Client: The target is a STAS domain-containing protein from a Gammaproteobacteria bacterium.

Target sequence: MSSASLSSDDAGVCRVSGALGFDTVTQLPASLPGDGDVVADLSAVERVDSAGLALLLEWVRTARARGRSVVFQGVPGQLSAIARVSGVDEILALDQNTPSDTGGRA

Starting nanobody: EVQLVESGGGLVQPGGSLRLSCAASGFTVSRSAMAWFRQAPGKEREFVAESFLGRILGYGASVVGRFTMSRDDSKNTVYLQMNSLRAEDTAVYYCAAVVREPDGKLRLYWGQGTLVTVSS

Modelled complex:
Amino acid sequence: MSSASLSSDDAGVCRVSGALGFDTVTQLPASLPGDGDVVADLSAVERVDSAGLALLLEWVRTARARGRSVVFQGVPGQLSAIARVSGVDEILALDQNTPSDTGGRA
Amino acid sequence: EVQLVESGGGLVQPGGSLRLSCAASGFTVSRSAMAWFRQAPGKEREFVAESFLGRILGYGASVVGRFTMSRDDSKNTVYLQMNSLRAEDTAVYYCAAVVREPDGKLRLYWGQGTLVTVSS
């Protein structure tokens, strides 16, 4: 049984934990809470798949529609890898503020 | 209306092959997250294969090297080629999609599933 959770603070940090995937994305909101720019901290995400990527894209899309920016931090290597294969790593800005692609592997 | 219709399941001997199809309507498979899952009796649903925006991303550890996911955009259909089948591959196989709806929300859709039985 998989779960996902999101908590946010008044400083605009949203902490995501658990699995981000086909079995969990409906447990999370389609837009990030708050009214301003947001940091989405993914350091507690244990597993991610393409449904998780779709959710991250939707968070960016909904934020941009309201004039907000989203910055992802603590990005798991699995997420960076599938985002690159899918061609969405630049849209998510993962190559700017994430660990190097050499996170223990070239 | 979004629909996913799996087909191609059946009874097969160990070492055999089957090709599953998932015909999609109401959205474009190459612009969505698509996946195959399976569920054996009494077990949790297990990830098998996935694609995102038309790209095959990966496979579950239990099937890598034996199963291949592919798609045919002209038919708006994804496939799962299953080779070197084993008794433990017996399960109902489901196609799943995460689709962005016109209201801006992401919705998860599942097909009804197709049964694969691997038995001598």

Consultant: All the structures and outcomes here are computed predictions, not measurements.

Client: What do L53W, R100S and G104Y do in the first round?

Consultant: In CDR2, binder L53 grazes target S86 and V88. In CDR3, R100 forms a salt bridge with target E58 but sits near positive R61, and G104 brushes both. The edits bring a large predicted gain and define the new parent sequence. W53 packs against target L57 and V88, S100 hydrogen-bonds to E58, and Y104 reaches T62 and A65. Added aromatic surface and less charge repulsion may both contribute.

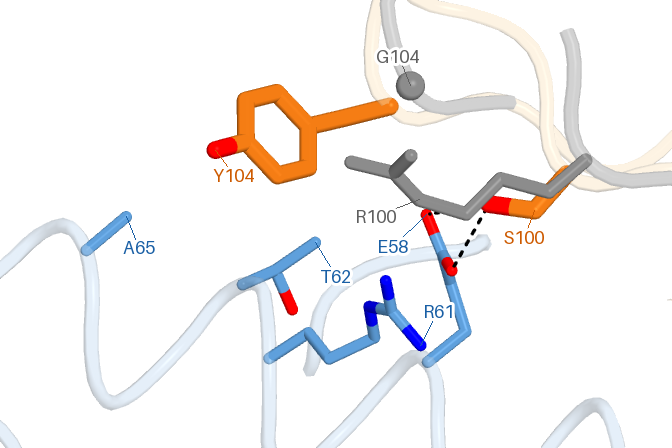
R100S and G104Y near target E58, R61, T62 and A65, with old side chains gray, new ones orange and target residues blue. Throughout, dashed lines are the polar contacts of just the one model drawn; the description keeps to bonds found in a majority of the models.

Client: What about S51V, F52L, W53K and V98N?

Consultant: S51 grazes target S50, F52 and W53 cover the patch around target L57 and V88, and V98 meets F22, A51 and A54. The modelled interaction gets much weaker. No reliable pose emerges, but smaller or more polar residues probably suit these greasy surfaces poorly.

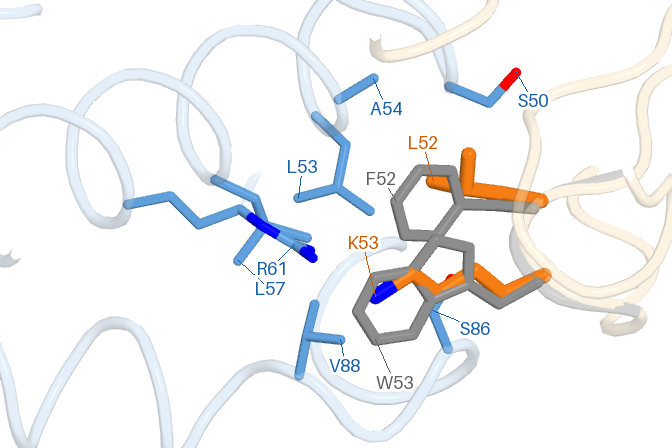
F52L and W53K overlaid on the earlier pose, near target L53, L57 and V88.

Client: And E101D with K105Y, in CDR3?

Consultant: E101 has no steady partner, and K105 skims target A30 and E58. The pair is predicted to diminish binding. D101 just reaches target R61 and Y105 keeps the same light touch, so the contacts leave the loss unexplained.

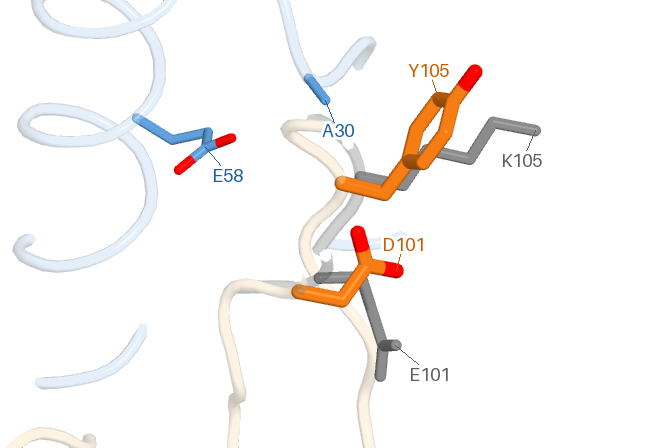
K105Y and E101D with target A30 and E58.

Client: How do Y104F and L106N fare?

Consultant: Y104 rests on target T62 and A65, and L106 on L55 and E58. The predicted loss is large. F104 retains only T62, and N106 only E58. A polar amide probably replaces leucine badly against target L55, though the missing tyrosine hydroxyl could also matter.

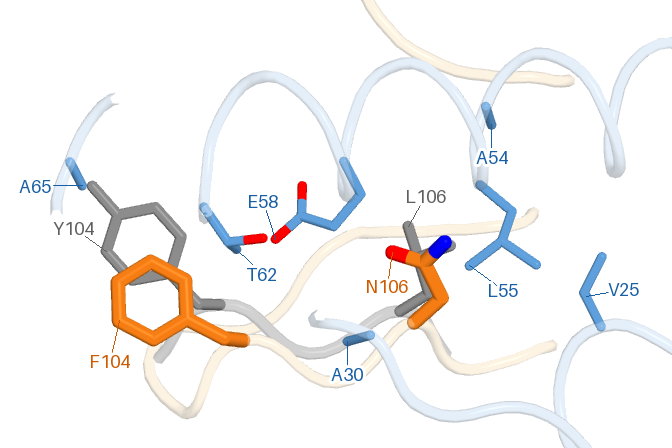
L106N and Y104F near target L55, E58, T62 and A65.

Client: Suppose the edits are W53G and Y104G?

Consultant: W53 lies against target L57 and V88, and Y104 against T62 and A65. The modelled interaction becomes far weaker. G53 holds no steady contact, and G104 only skims target A30. Glycine removes the rings' packing and may loosen both loops.

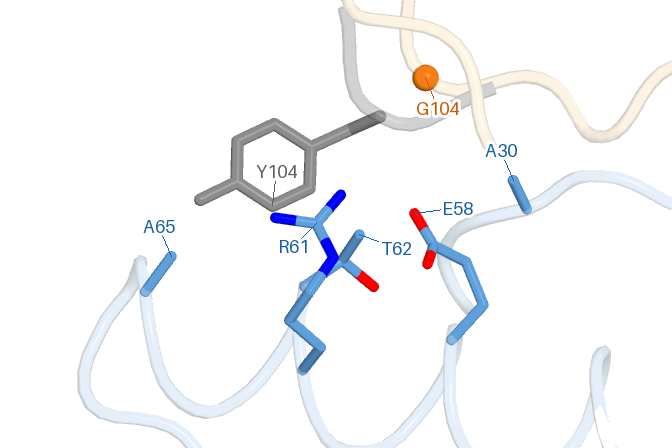
Y104G with target A30, T62 and A65.

Client: What happens with A33H and E50A?

Consultant: A33, in CDR1, touches target S50. E50, in CDR2, hydrogen-bonds to that serine's side chain and backbone, close to negative D49. This round is predicted to diminish binding sharply. H33 reaches target F22, A51 and A54, but those hydrogen bonds vanish and binder F52 loses some packing. The bonds may be worth the nearby like charge, or histidine may crowd the site.

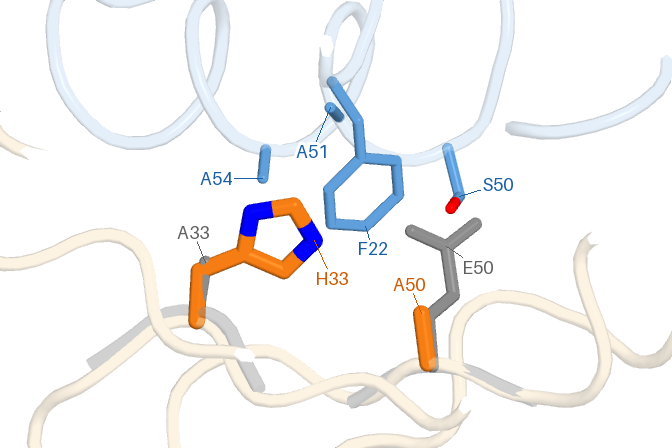
A33H and E50A near target F22, S50, A51 and A54, with the old binder overlaid on the new pose.

Client: How about E50Q, L57P, L106D and L108I?

Consultant: E50 bonds to target S50, and binder L57 meets S50, I82 and V85. L106 lies on target L55 and E58, and L108 on F22. A large predicted loss follows, without a dependable pose. Aspartate could repel target E58, and proline could distort CDR2.

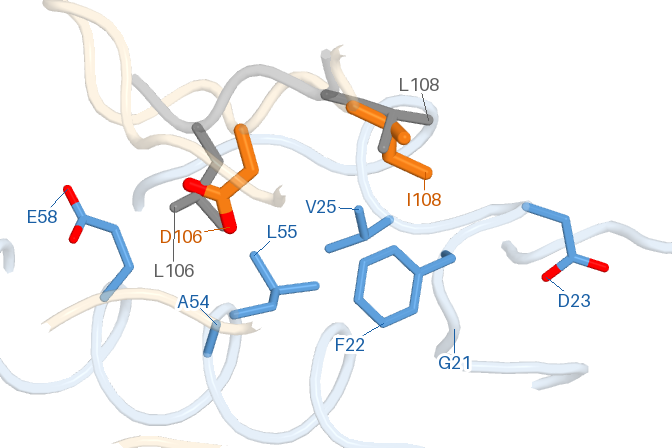
L106D and L108I superimposed on the earlier pose, near target F22, L55 and E58.

Client: What comes of I56L, L57I, V98T and L108G?

Consultant: I56 grazes target V85, while binder L57 meets S50, I82 and V85. V98 and L108 share target F22, with V98 also on A51 and A54. The modelled interaction gets stronger, and this becomes the parent sequence. L56 still grazes V85, I57 keeps I82 and V85, and T98 keeps F22 and A51. G108 leaves F22, but binder A33 and framework W110 now pack there. Removing the leucine may let them close in, though no edit is isolated.

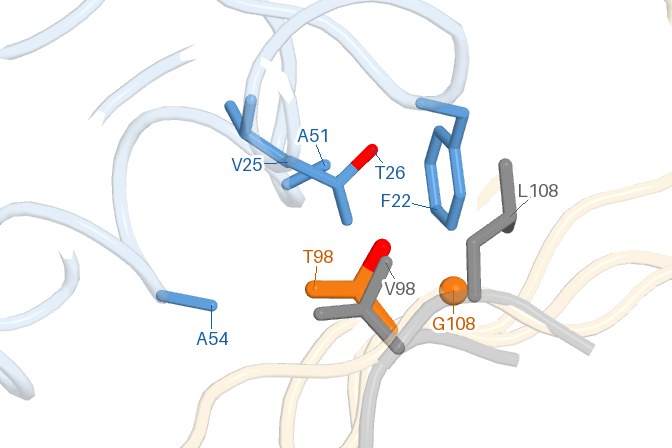
V98T and L108G near target F22, T26, A51 and A54.

Client: Where do L56N, S100T, L106I and R107W lead?

Consultant: L56 and R107 lightly touch target V85 and T26, respectively. S100 hydrogen-bonds to target E58 and R61, and L106 nestles among V25, A54, L55 and E58. The result is a large predicted loss. With no trustworthy pose the cause is uncertain, but branching near the backbone may fit poorly at 100 or 106.

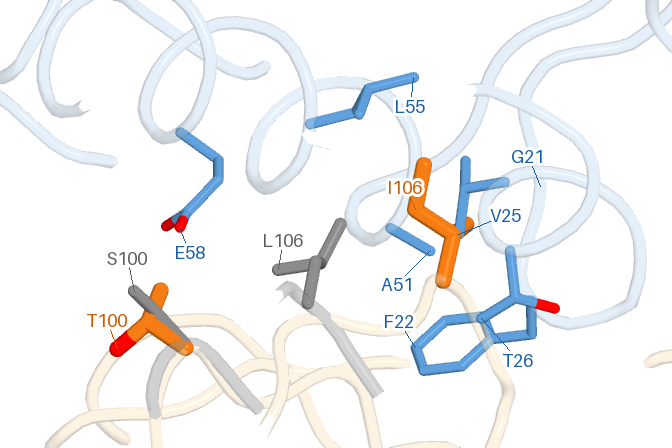
L106I and S100T placed on the earlier pose, near target V25, L55 and E58.

Client: And L106I paired with I57R?

Consultant: L106 sits in that same cluster, and I57 covers target I82 and V85. The modelled interaction is much weaker. I106 misses target V25, R57 finds no steady partner, and binder R55 loses its bond to the V85 backbone. Both leucine's shape at 106 and a nonpolar residue at 57 may matter.

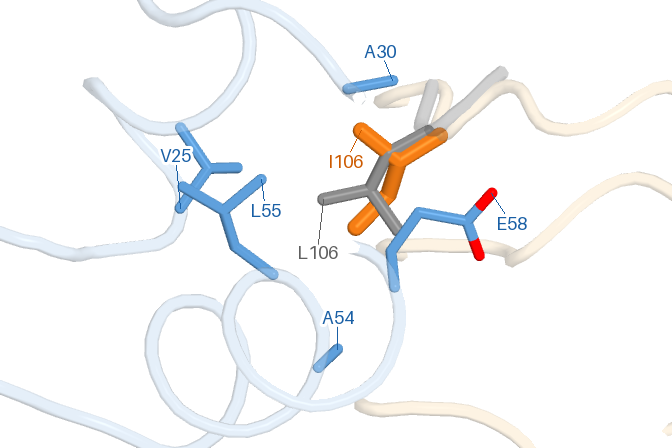
L106I among target V25, A54, L55 and E58.

Client: What about I57L and T98R?

Consultant: I57 contacts target I82 and V85, and T98 contacts F22 and A51. The pair is predicted to diminish binding greatly, and the pose is unresolved. Earlier parent sequences tolerate leucine at 57, so bulky, charged arginine beside F22 is the likelier cause.

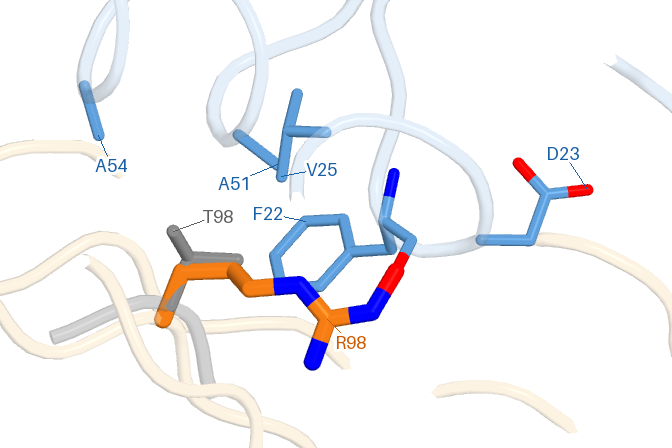
T98R near target F22, A51 and A54.

Client: How does the round with A96G and G108D go?

Consultant: A96, in CDR3, packs against target F22, and G108 skims T26. It ends in a large predicted loss. D108 rests on T26, but G96 hardly reaches F22. Losing alanine's methyl group may loosen the fit, and aspartate may be costly to bury.

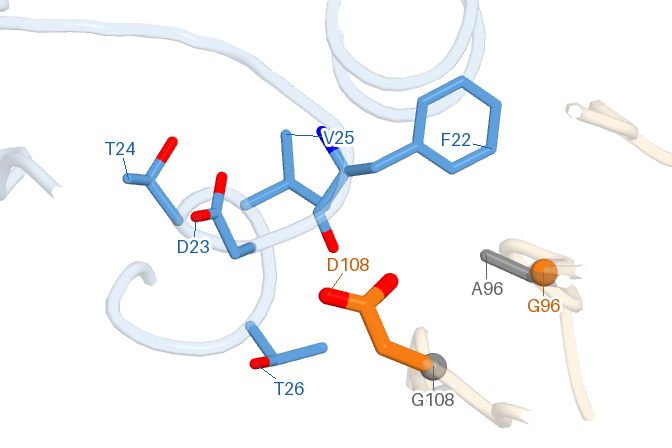
G108D and A96G near target F22, D23 and T26.

Client: What follows from F52L, S100R and Y104G?

Consultant: F52 spans target S50, L53, A54, L57 and S86. S100 bonds to target E58 and R61, and Y104 covers R61, T62 and A65. The modelled interaction gets far weaker. L52 keeps only target S50 and L53, G104 loses the ring's packing, and R100 regains the E58 salt bridge beside like-charged R61. That bridge apparently cannot offset the other changes.

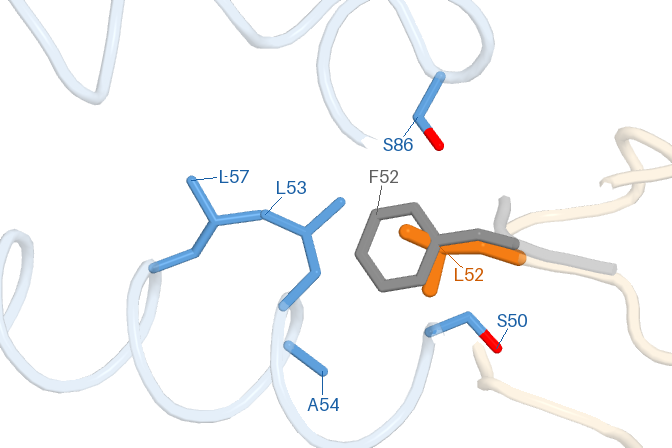
F52L with target S50, L53, A54, L57 and S86.

Client: And F52S with G108L?

Consultant: F52 fills that same patch, while G108 brushes target T26. The predicted loss is large. S52 trades the packing for a hydrogen bond to target S86, and L108 returns to F22 as binder W110 leaves it. Serine seems too small and polar here, though L108 may share the cost.

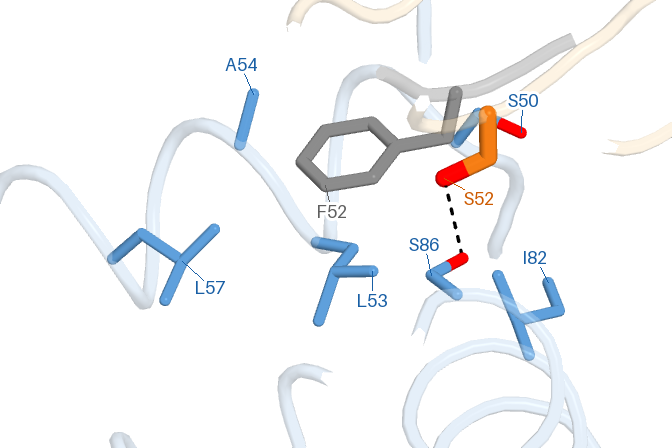
F52S near target L53, L57 and S86.

Client: What do L56V, A97Q, P102K and R107K do?

Consultant: The old residues only graze target V85, F22, R61 and T26, in that order. The edits are predicted to diminish binding steeply. V56 and K102 lack steady contacts, while Q97 and K107 stay peripheral. Binder R45 gains a salt bridge to target D23, but T98 loses F22 and E101 loses its backbone bond to R61. Replacing the proline or alanine may reshape CDR3.

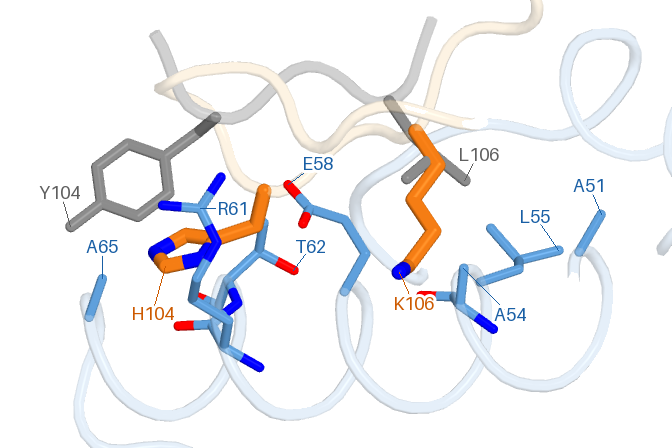
Client: How about S51N and L56Y?

Consultant: Before those edits, the order needs one clarification: the round with A96S, Y104H and L106K precedes the one containing A97Q, and both start from the same parent sequence. A96 touches target F22, Y104 covers R61, T62 and A65, and L106 meets V25, A54, L55 and E58. Replacing them gives a large predicted loss and no settled pose, plausibly because polar groups land on nonpolar surfaces.

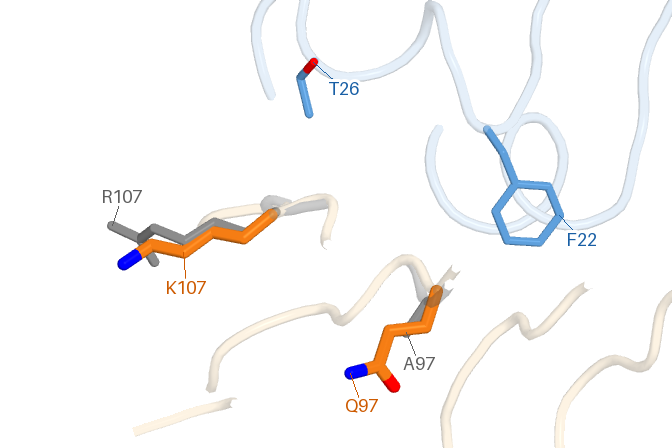
A97Q and R107K with target F22 and T26.

Client: And S51N with L56Y, in CDR2?

Consultant: S51 brushes target S50, and L56 brushes V85. The pair is predicted to boost binding and is carried forward. N51 has no steady contact, while Y56 packs against target I82 and V85. The ring probably compensates for binder I57 leaving I82 and R55 losing its bond to V85, though N51 could help indirectly.

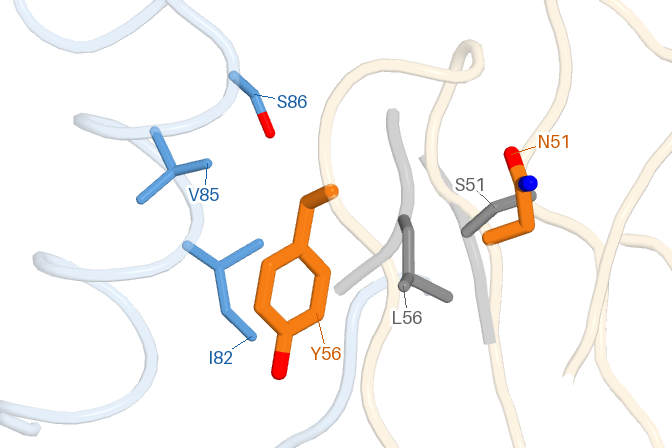
L56Y and S51N near target I82, V85 and S86.

Client: Which design is best overall?

Consultant: This one, with a large predicted gain over the start. It carries S51N, L53W, I56Y, L57I, V98T, R100S, G104Y and L108G.

Final sequence: EVQLVESGGGLVQPGGSLRLSCAASGFTVSRSAMAWFRQAPGKEREFVAENFWGRYIGYGASVVGRFTMSRDDSKNTVYLQMNSLRAEDTAVYYCAATVSEPDYKLRGYWGQGTLVTVSS

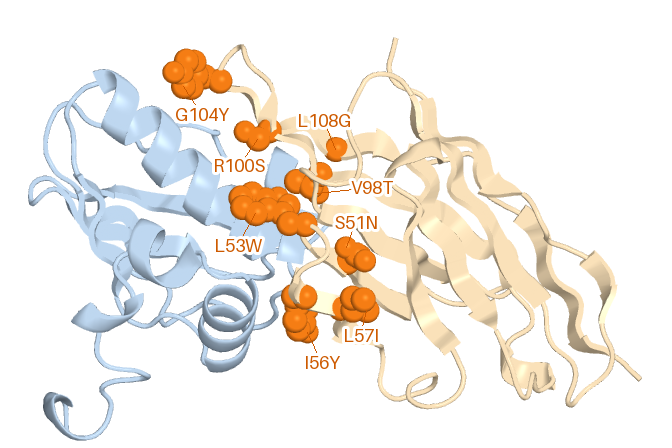
The final complex, with the target pale blue, the binder pale orange and side chains that differ from the start as orange spheres.

Client: What does this target want from a binder?

Consultant: The predictions favor aromatics on its nonpolar patches: F52 and W53 around target L57, Y56 on I82 and V85, and Y104 along R61, T62 and A65. They favor compact binder residues at 33, 35, 96 and 98 enclosing target F22 alongside framework F37 and W110, with G108 leaving room. Binder E50 supplies hydrogen bonds to target S50, S100 bonds to E58 and R61, and leucine at 106 fits against L55.

They disfavor shrinking those aromatics, putting polar or charged residues at 106, crowding target F22, and placing arginine beside target R61. Because the edits come in groups, each single-position preference remains an inference.